# Antibody swaps against a Niabella response regulator receiver protein

The target is a response regulator receiver protein from Niabella: MKTGKEIFIVDDDSIHRLLMSKLFARQNKGYKLDFFENGQKAMDVLETAIADNPSGIPDIILLDIEMPVMNGWQFMNKYRLLPPEIKDRISVYMVSSSFSDEDQERVKSYPEIVDYIVKPLRIEKIIELMN

The starting antibody Fv, numbered sequentially along each chain, is: VH: QVQLVQSGAEVKKPGASVKVSCKASGYTFNIYLLNWVRQATGQGLEWMGWMDPDDGDKGYAQKFQGRVTMTRNTSISTAYMELSSLRSEDTAVYYCARQDYDFISPYYKETAVWGQGTTVTVSS VL: QSVLTQPPSVSAAPGQKVTISCSGSSSNIGSSSVYWYQQLPGTAPKLLIYSNNKRQSGIPDRFSGSKSGTSATLGITGLQTGDEADYYCGTYPSGSDVVYVFGGGTKLTVL

All structures and effects described here come from a structural model and, though plausible, have not been checked by experiment.

## Heavy D52E

What happens when heavy Asp52 in CDR-H2 becomes glutamate?

The variant is a far poorer predicted binder than the starting design. Asp52 lies against target Lys22 and forms salt bridges with target Lys22 and Arg26. Glutamate keeps the charge, yet the model cannot place the antibody reliably, which suggests that side-chain length matters here.

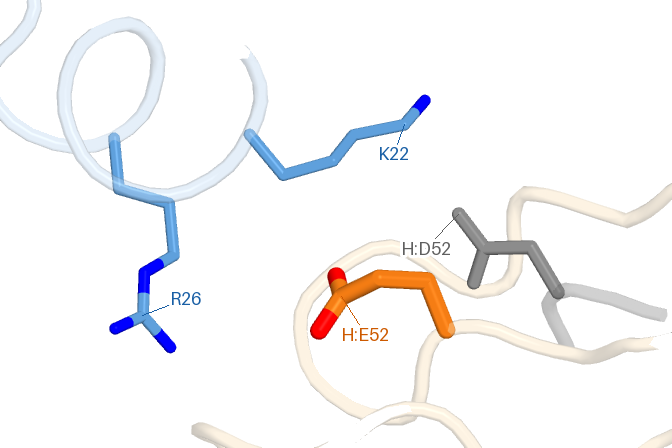
Heavy D52E is shown with the old side chain in gray, the new one in orange, and target Lys22 and Arg26 in blue. The close-ups each come from a single predicted structure, whose polar contacts are dashed; the description keeps to bonds found in a majority of the models.

## Light S32R/S94M

How does the design fare with arginine at light 32 and methionine at light 94?

It is predicted to bind much more weakly. Both original serines graze target Asp12, and light Ser32 also brushes target Asp13. The variant has no dependable pose. Longer side chains may crowd this acidic loop, but neither swap can be blamed separately.

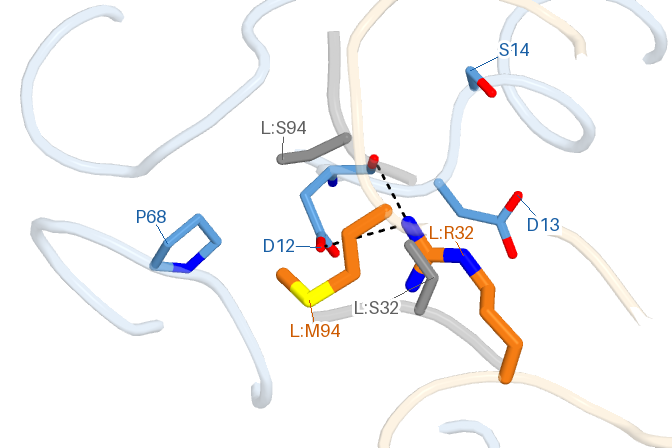
Light S32R/S94M appears with target Asp12, Asp13, Ser14 and Pro68.

## Light G95S

What does serine do in place of light Gly95 in CDR-L3?

The swap is predicted to boost binding, and this design becomes the current lead. Glycine and serine both hydrogen-bond to target Arg17 through their backbone, so that contact does not explain the gain.

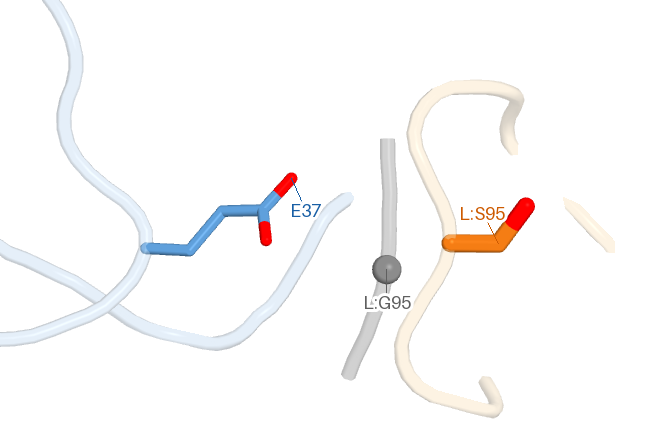
Light G95S is shown with target Glu37.

## Heavy I104D

What if heavy Ile104 in CDR-H3 becomes aspartate?

The design is predicted to bind worse than the current lead. Isoleucine nestles among target Leu19, Met20, Leu23, Leu121 and Ile123, whereas aspartate rests against target Arg122 and forms a salt bridge with it. The new charge pair apparently cannot repay the loss of hydrophobic packing.

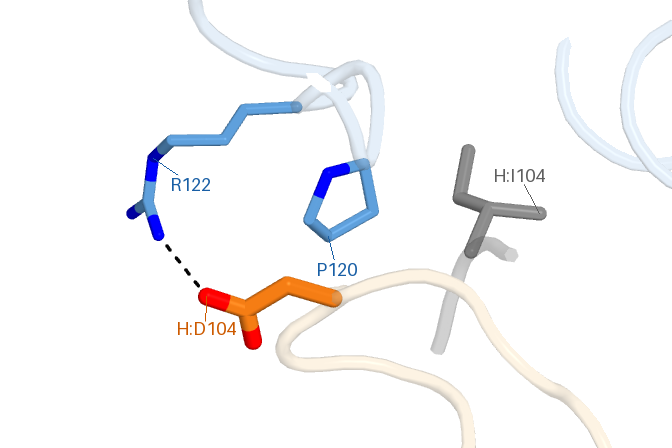
Heavy I104D is shown with target Pro120 and Arg122, the old binder overlaid on the new pose.

## Heavy L33T

How does threonine compare with leucine at heavy 33 in CDR-H1?

It is predicted to be strongly deleterious. The leucine sits against target Leu19, and with threonine no reliable pose emerges. A shorter, more polar side chain probably makes a poor partner for this nonpolar part of the helix.

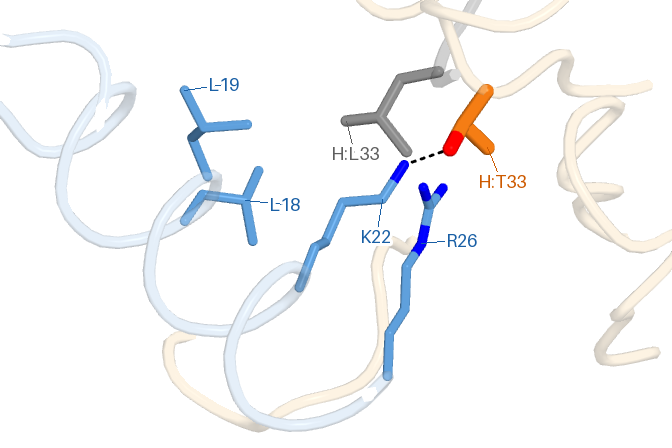
Heavy L33T appears with target Leu18, Leu19, Lys22 and Arg26.

## Heavy D55W/light D97H

What follows when heavy Asp55 becomes tryptophan and light Asp97 becomes histidine?

The pair is predicted to diminish binding sharply. Heavy Asp55 forms a salt bridge with target Lys22, while light Asp97 only skims target Ser14. Losing the charge pair is a plausible cause, but the variant's placement is uncertain and either swap could contribute.

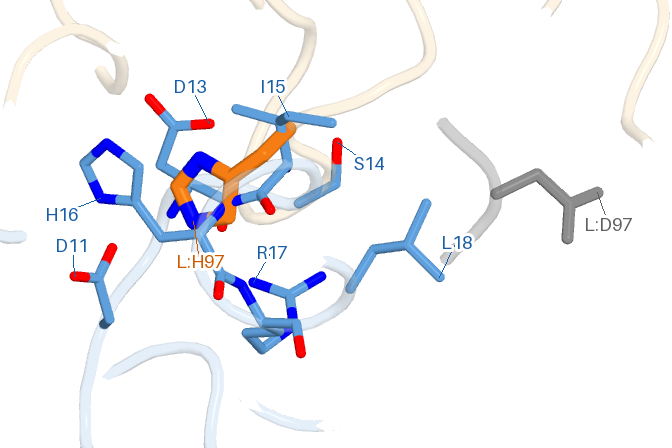
Light D97H is overlaid on the earlier pose, with target Asp11 and Asp13 through Leu18.

## Heavy Y101F/I104D

What if phenylalanine replaces heavy Tyr101 alongside aspartate at heavy 104?

The result is a poorer predicted binder. Heavy Phe101 keeps the tyrosine's contact with target Leu19 but not with Leu23, which heavy Phe103 picks up. Heavy Asp104 gives up the isoleucine's packing and merely grazes target Arg122 and Ile123, while light Ser31 loses target Pro68. This agrees with I104D alone and leaves the effect of Y101F unclear.

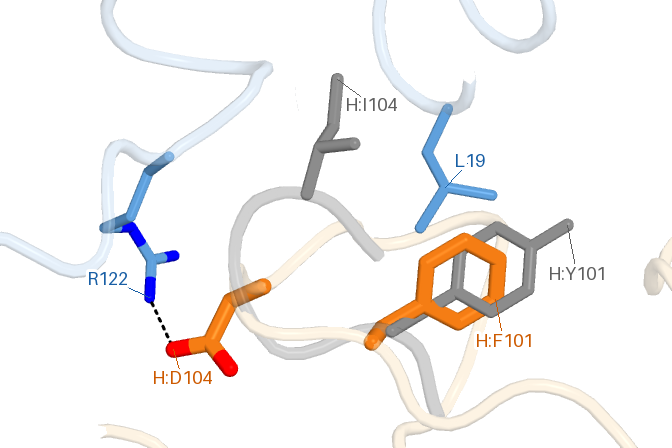
Heavy Y101F/I104D is shown with target Leu19 and Arg122, the old binder overlaid on the new pose.

## Light K54N

What is the effect of asparagine in place of light Lys54 in CDR-L2?

The antibody is predicted to bind more weakly. Lysine lightly touches target Ser97 and Ser98, whereas asparagine brushes target Lys119 and Pro120. Light Asn52 gains a hydrogen bond to target Ser97, and light Ser31 loses target Pro68. These small changes offer no clear explanation.

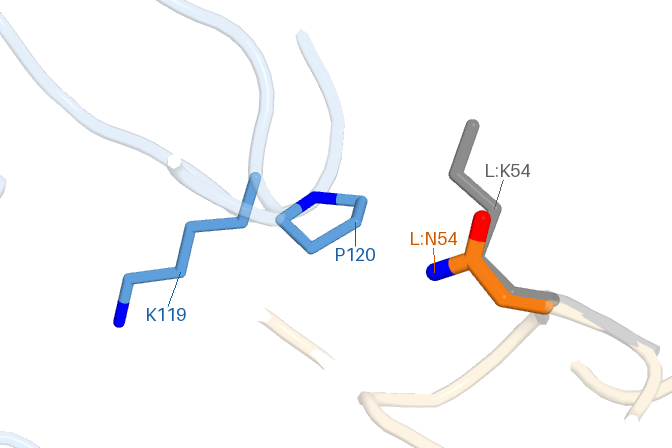
Light K54N appears with target Lys119 and Pro120, the old binder superimposed on the new pose.

## Heavy I104Y/light S95G

How does tyrosine at heavy 104 fare when light 95 returns to glycine?

The combination is predicted to be deleterious. Tyrosine leaves the isoleucine's hydrophobic patch and just reaches target Pro120, while glycine keeps the backbone hydrogen bond to target Arg17. Both swaps may cost something, since one gives up packing and the other undoes an earlier gain.

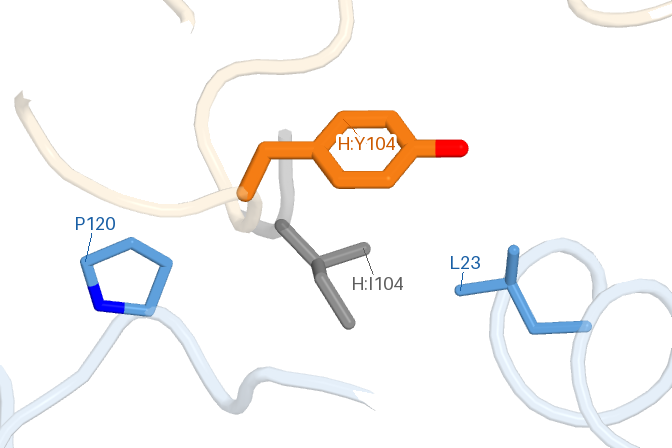
Heavy I104Y is shown with target Leu23 and Pro120, the old binder overlaid on the new pose.

## Light S33T/S94F

What comes of threonine at light 33 together with phenylalanine at light 94?

This design is predicted to bind far worse. Light Ser33 skims target Asp13 and His16, and threonine skims only Asp13. Light Phe94 presses against target Asp12 and Glu37, where serine only grazed Asp12. An aromatic ring may be ill suited to these acidic neighbors, although the trial does not isolate it.

Elsewhere, heavy Phe103 trades target His16 for Leu23, heavy Ile104 loses target Met20, and light Ser32 gains a hydrogen bond to target Asp13.

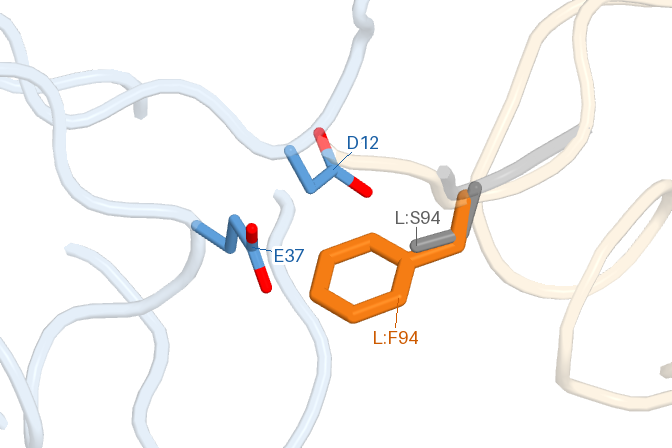
Light S94F appears with target Asp12 and Glu37.

## Heavy D54E/P106I

What happens with glutamate at heavy 54 and isoleucine at heavy 106?

Together they are predicted to diminish binding. The salt bridge from heavy Asp54 to target Arg26 fades to a glancing touch. Heavy Pro106 brushes target Glu124, but isoleucine finds no lasting partner. Heavy Tyr107 gains target Pro120 as heavy Phe103 loses target His16. The missing salt bridge could be responsible, as could a CDR-H3 loop loosened by removing proline.

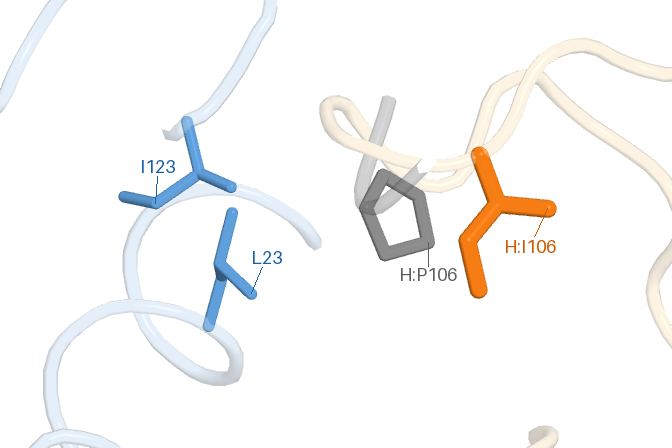
Heavy P106I is shown with target Leu23 and Ile123.

## Heavy Q99Y/I104Y

What if heavy Gln99 and Ile104 both become tyrosine?

The variant is a much poorer predicted binder. Heavy 99 keeps target Ile15 but loses Leu19. Heavy Tyr104 abandons the hydrophobic patch to lie against target Arg26 and hydrogen-bond with it.

Light Asn52 gains a hydrogen bond to target Ser97 and light Lys67 a salt bridge to target Glu66, while heavy Phe103 loses target His16 and light Ser31 loses target Pro68. New polar contacts again seem a poor exchange for nonpolar packing.

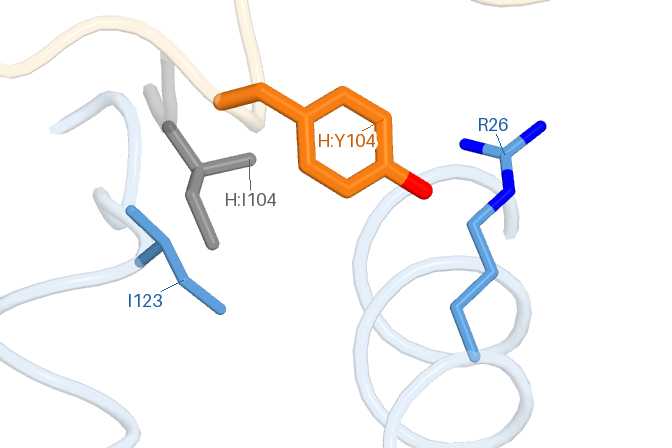
Heavy I104Y appears with target Arg26 and Ile123, the old binder superimposed on the new pose.

## Light D97T

How does the design respond to threonine in place of light Asp97?

It is predicted to bind worse. Either residue makes only faint contact with target Ser14, so the local contacts do not explain the result. Heavy Ile104 loses target Met20, which may point to an indirect effect.

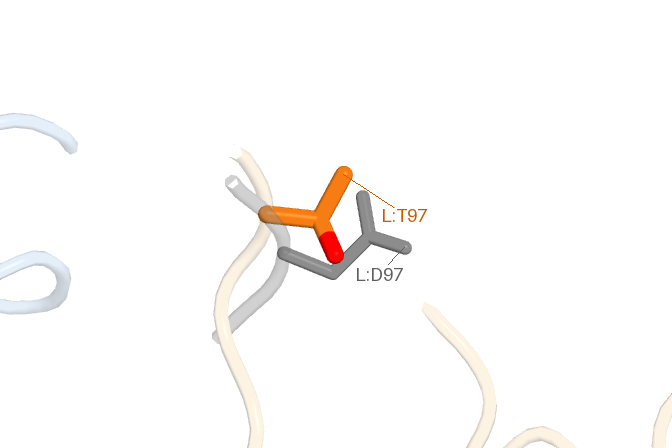
Light D97T is shown, with no target residue near enough to draw.

## Heavy D54W/F103M

What do tryptophan at heavy 54 and methionine at heavy 103 bring?

They are predicted to be deleterious. Tryptophan leans on target Arg26 but cannot make the aspartate's salt bridge. Heavy Phe103 fits against target His16, Met20, Lys119 and Leu121, sharing a backbone-to-backbone hydrogen bond with Leu121, whereas methionine holds no consistent contact. Heavy Ile104 also loses target Met20, and light Val98 loses target Ser14. Either the missing charge or the missing phenyl ring could account for the decline.

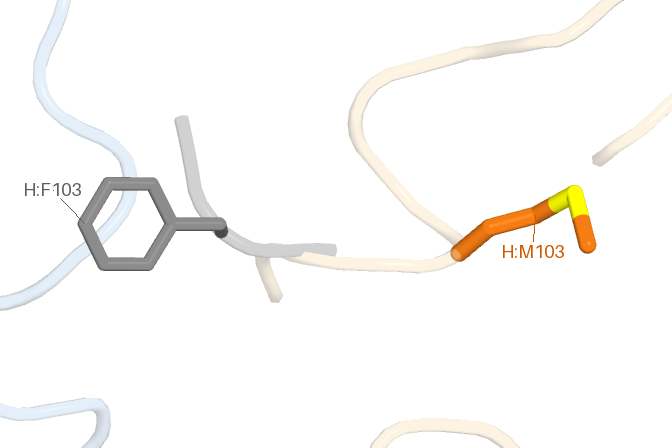
Heavy F103M is shown with the old binder overlaid on the new pose and no target residue within drawing range.

## Heavy I104W/light S32Y

What results from tryptophan at heavy 104 with tyrosine at light 32?

The antibody is predicted to bind far more weakly. In the current lead, heavy Ile104 occupies the hydrophobic patch and light Ser32 skirts target Asp12 and Asp13. The model finds no trustworthy arrangement for the variant, perhaps because one or both rings are too bulky.

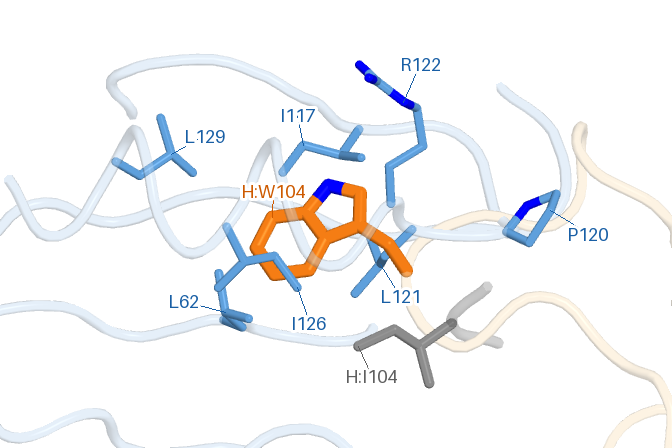
Heavy I104W is overlaid on the earlier pose, with target residues including Pro120, Leu121, Arg122 and Ile126.

## Heavy F29N/light S94N

What happens when heavy Phe29 and light Ser94 both become asparagine?

The design is predicted to bind much more tightly and becomes the current lead. Heavy Phe29 has no persistent target contact, but Asn29 hydrogen-bonds through its backbone to target Arg26. Light Asn94 settles against target Asp12, which serine only brushed.

The pose also shifts. Heavy Ile31 now rests on target Lys22, Leu23 and Arg26, while heavy Leu33 leaves target Leu19, heavy Trp50 leaves target Lys22, and heavy Asp52 loses its salt bridge to target Arg26. A closer fit of CDR-H1 along the helix may explain the gain, but neither swap can be credited alone.

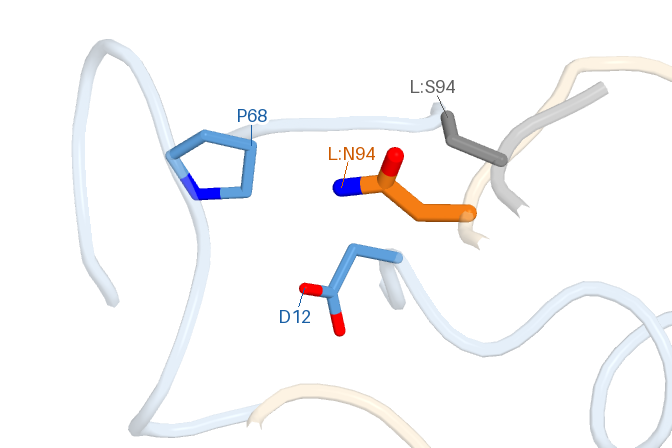
Light S94N appears with target Asp12 and Pro68.

## Heavy F29N/light S94N/light G95S

Which design is best overall?

The one carrying heavy F29N and light S94N/G95S is a far better predicted binder than the start, with an interface modelled at moderate confidence.

Its sequence is: VH: QVQLVQSGAEVKKPGASVKVSCKASGYTNNIYLLNWVRQATGQGLEWMGWMDPDDGDKGYAQKFQGRVTMTRNTSISTAYMELSSLRSEDTAVYYCARQDYDFISPYYKETAVWGQGTTVTVSS VL: QSVLTQPPSVSAAPGQKVTISCSGSSSNIGSSSVYWYQQLPGTAPKLLIYSNNKRQSGIPDRFSGSKSGTSATLGITGLQTGDEADYYCGTYPNSSDVVYVFGGGTKLTVL

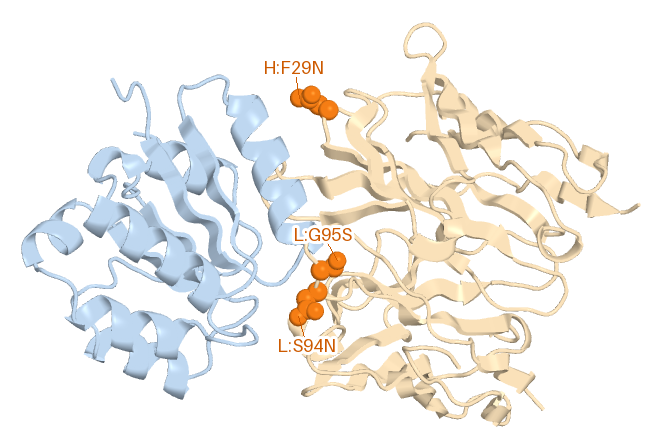
The final complex shows the target in pale blue, the binder in pale orange, and side chains that differ from the start as orange spheres.

## What does this target want from a binder?

The predictions favor nonpolar side chains along the target helix bearing Ile15, Leu18, Leu19, Met20 and Leu23. Heavy Ile31, Leu33, Trp50, Tyr101 and Phe103 supply these, with light Tyr92 and Val98. Isoleucine is also favored at heavy 104 before the pose shifts, though it is not among the main final contacts.

Around this core, the predictions favor aspartates at heavy 52, 55 and 57, facing target Lys22. Backbone hydrogen bonds hold the target's arginines: heavy 29 and 30 meet Arg26, heavy 105 and 106 meet Arg122, and light 95 and 96 meet Arg17, with serine preferred to glycine at light 95. Small polar residues, light Ser32 and Asn94, appear to suit target Asp13 and Asp12.

The predictions disfavor lengthening heavy Asp52, putting threonine at heavy 33, and trading hydrophobic packing for a salt bridge. Bulky residues at light 32, light 94 and heavy 104 also fare poorly, though that evidence comes only from paired swaps. Even faint contacts deserve caution, since light K54N and light D97T are each predicted to diminish binding.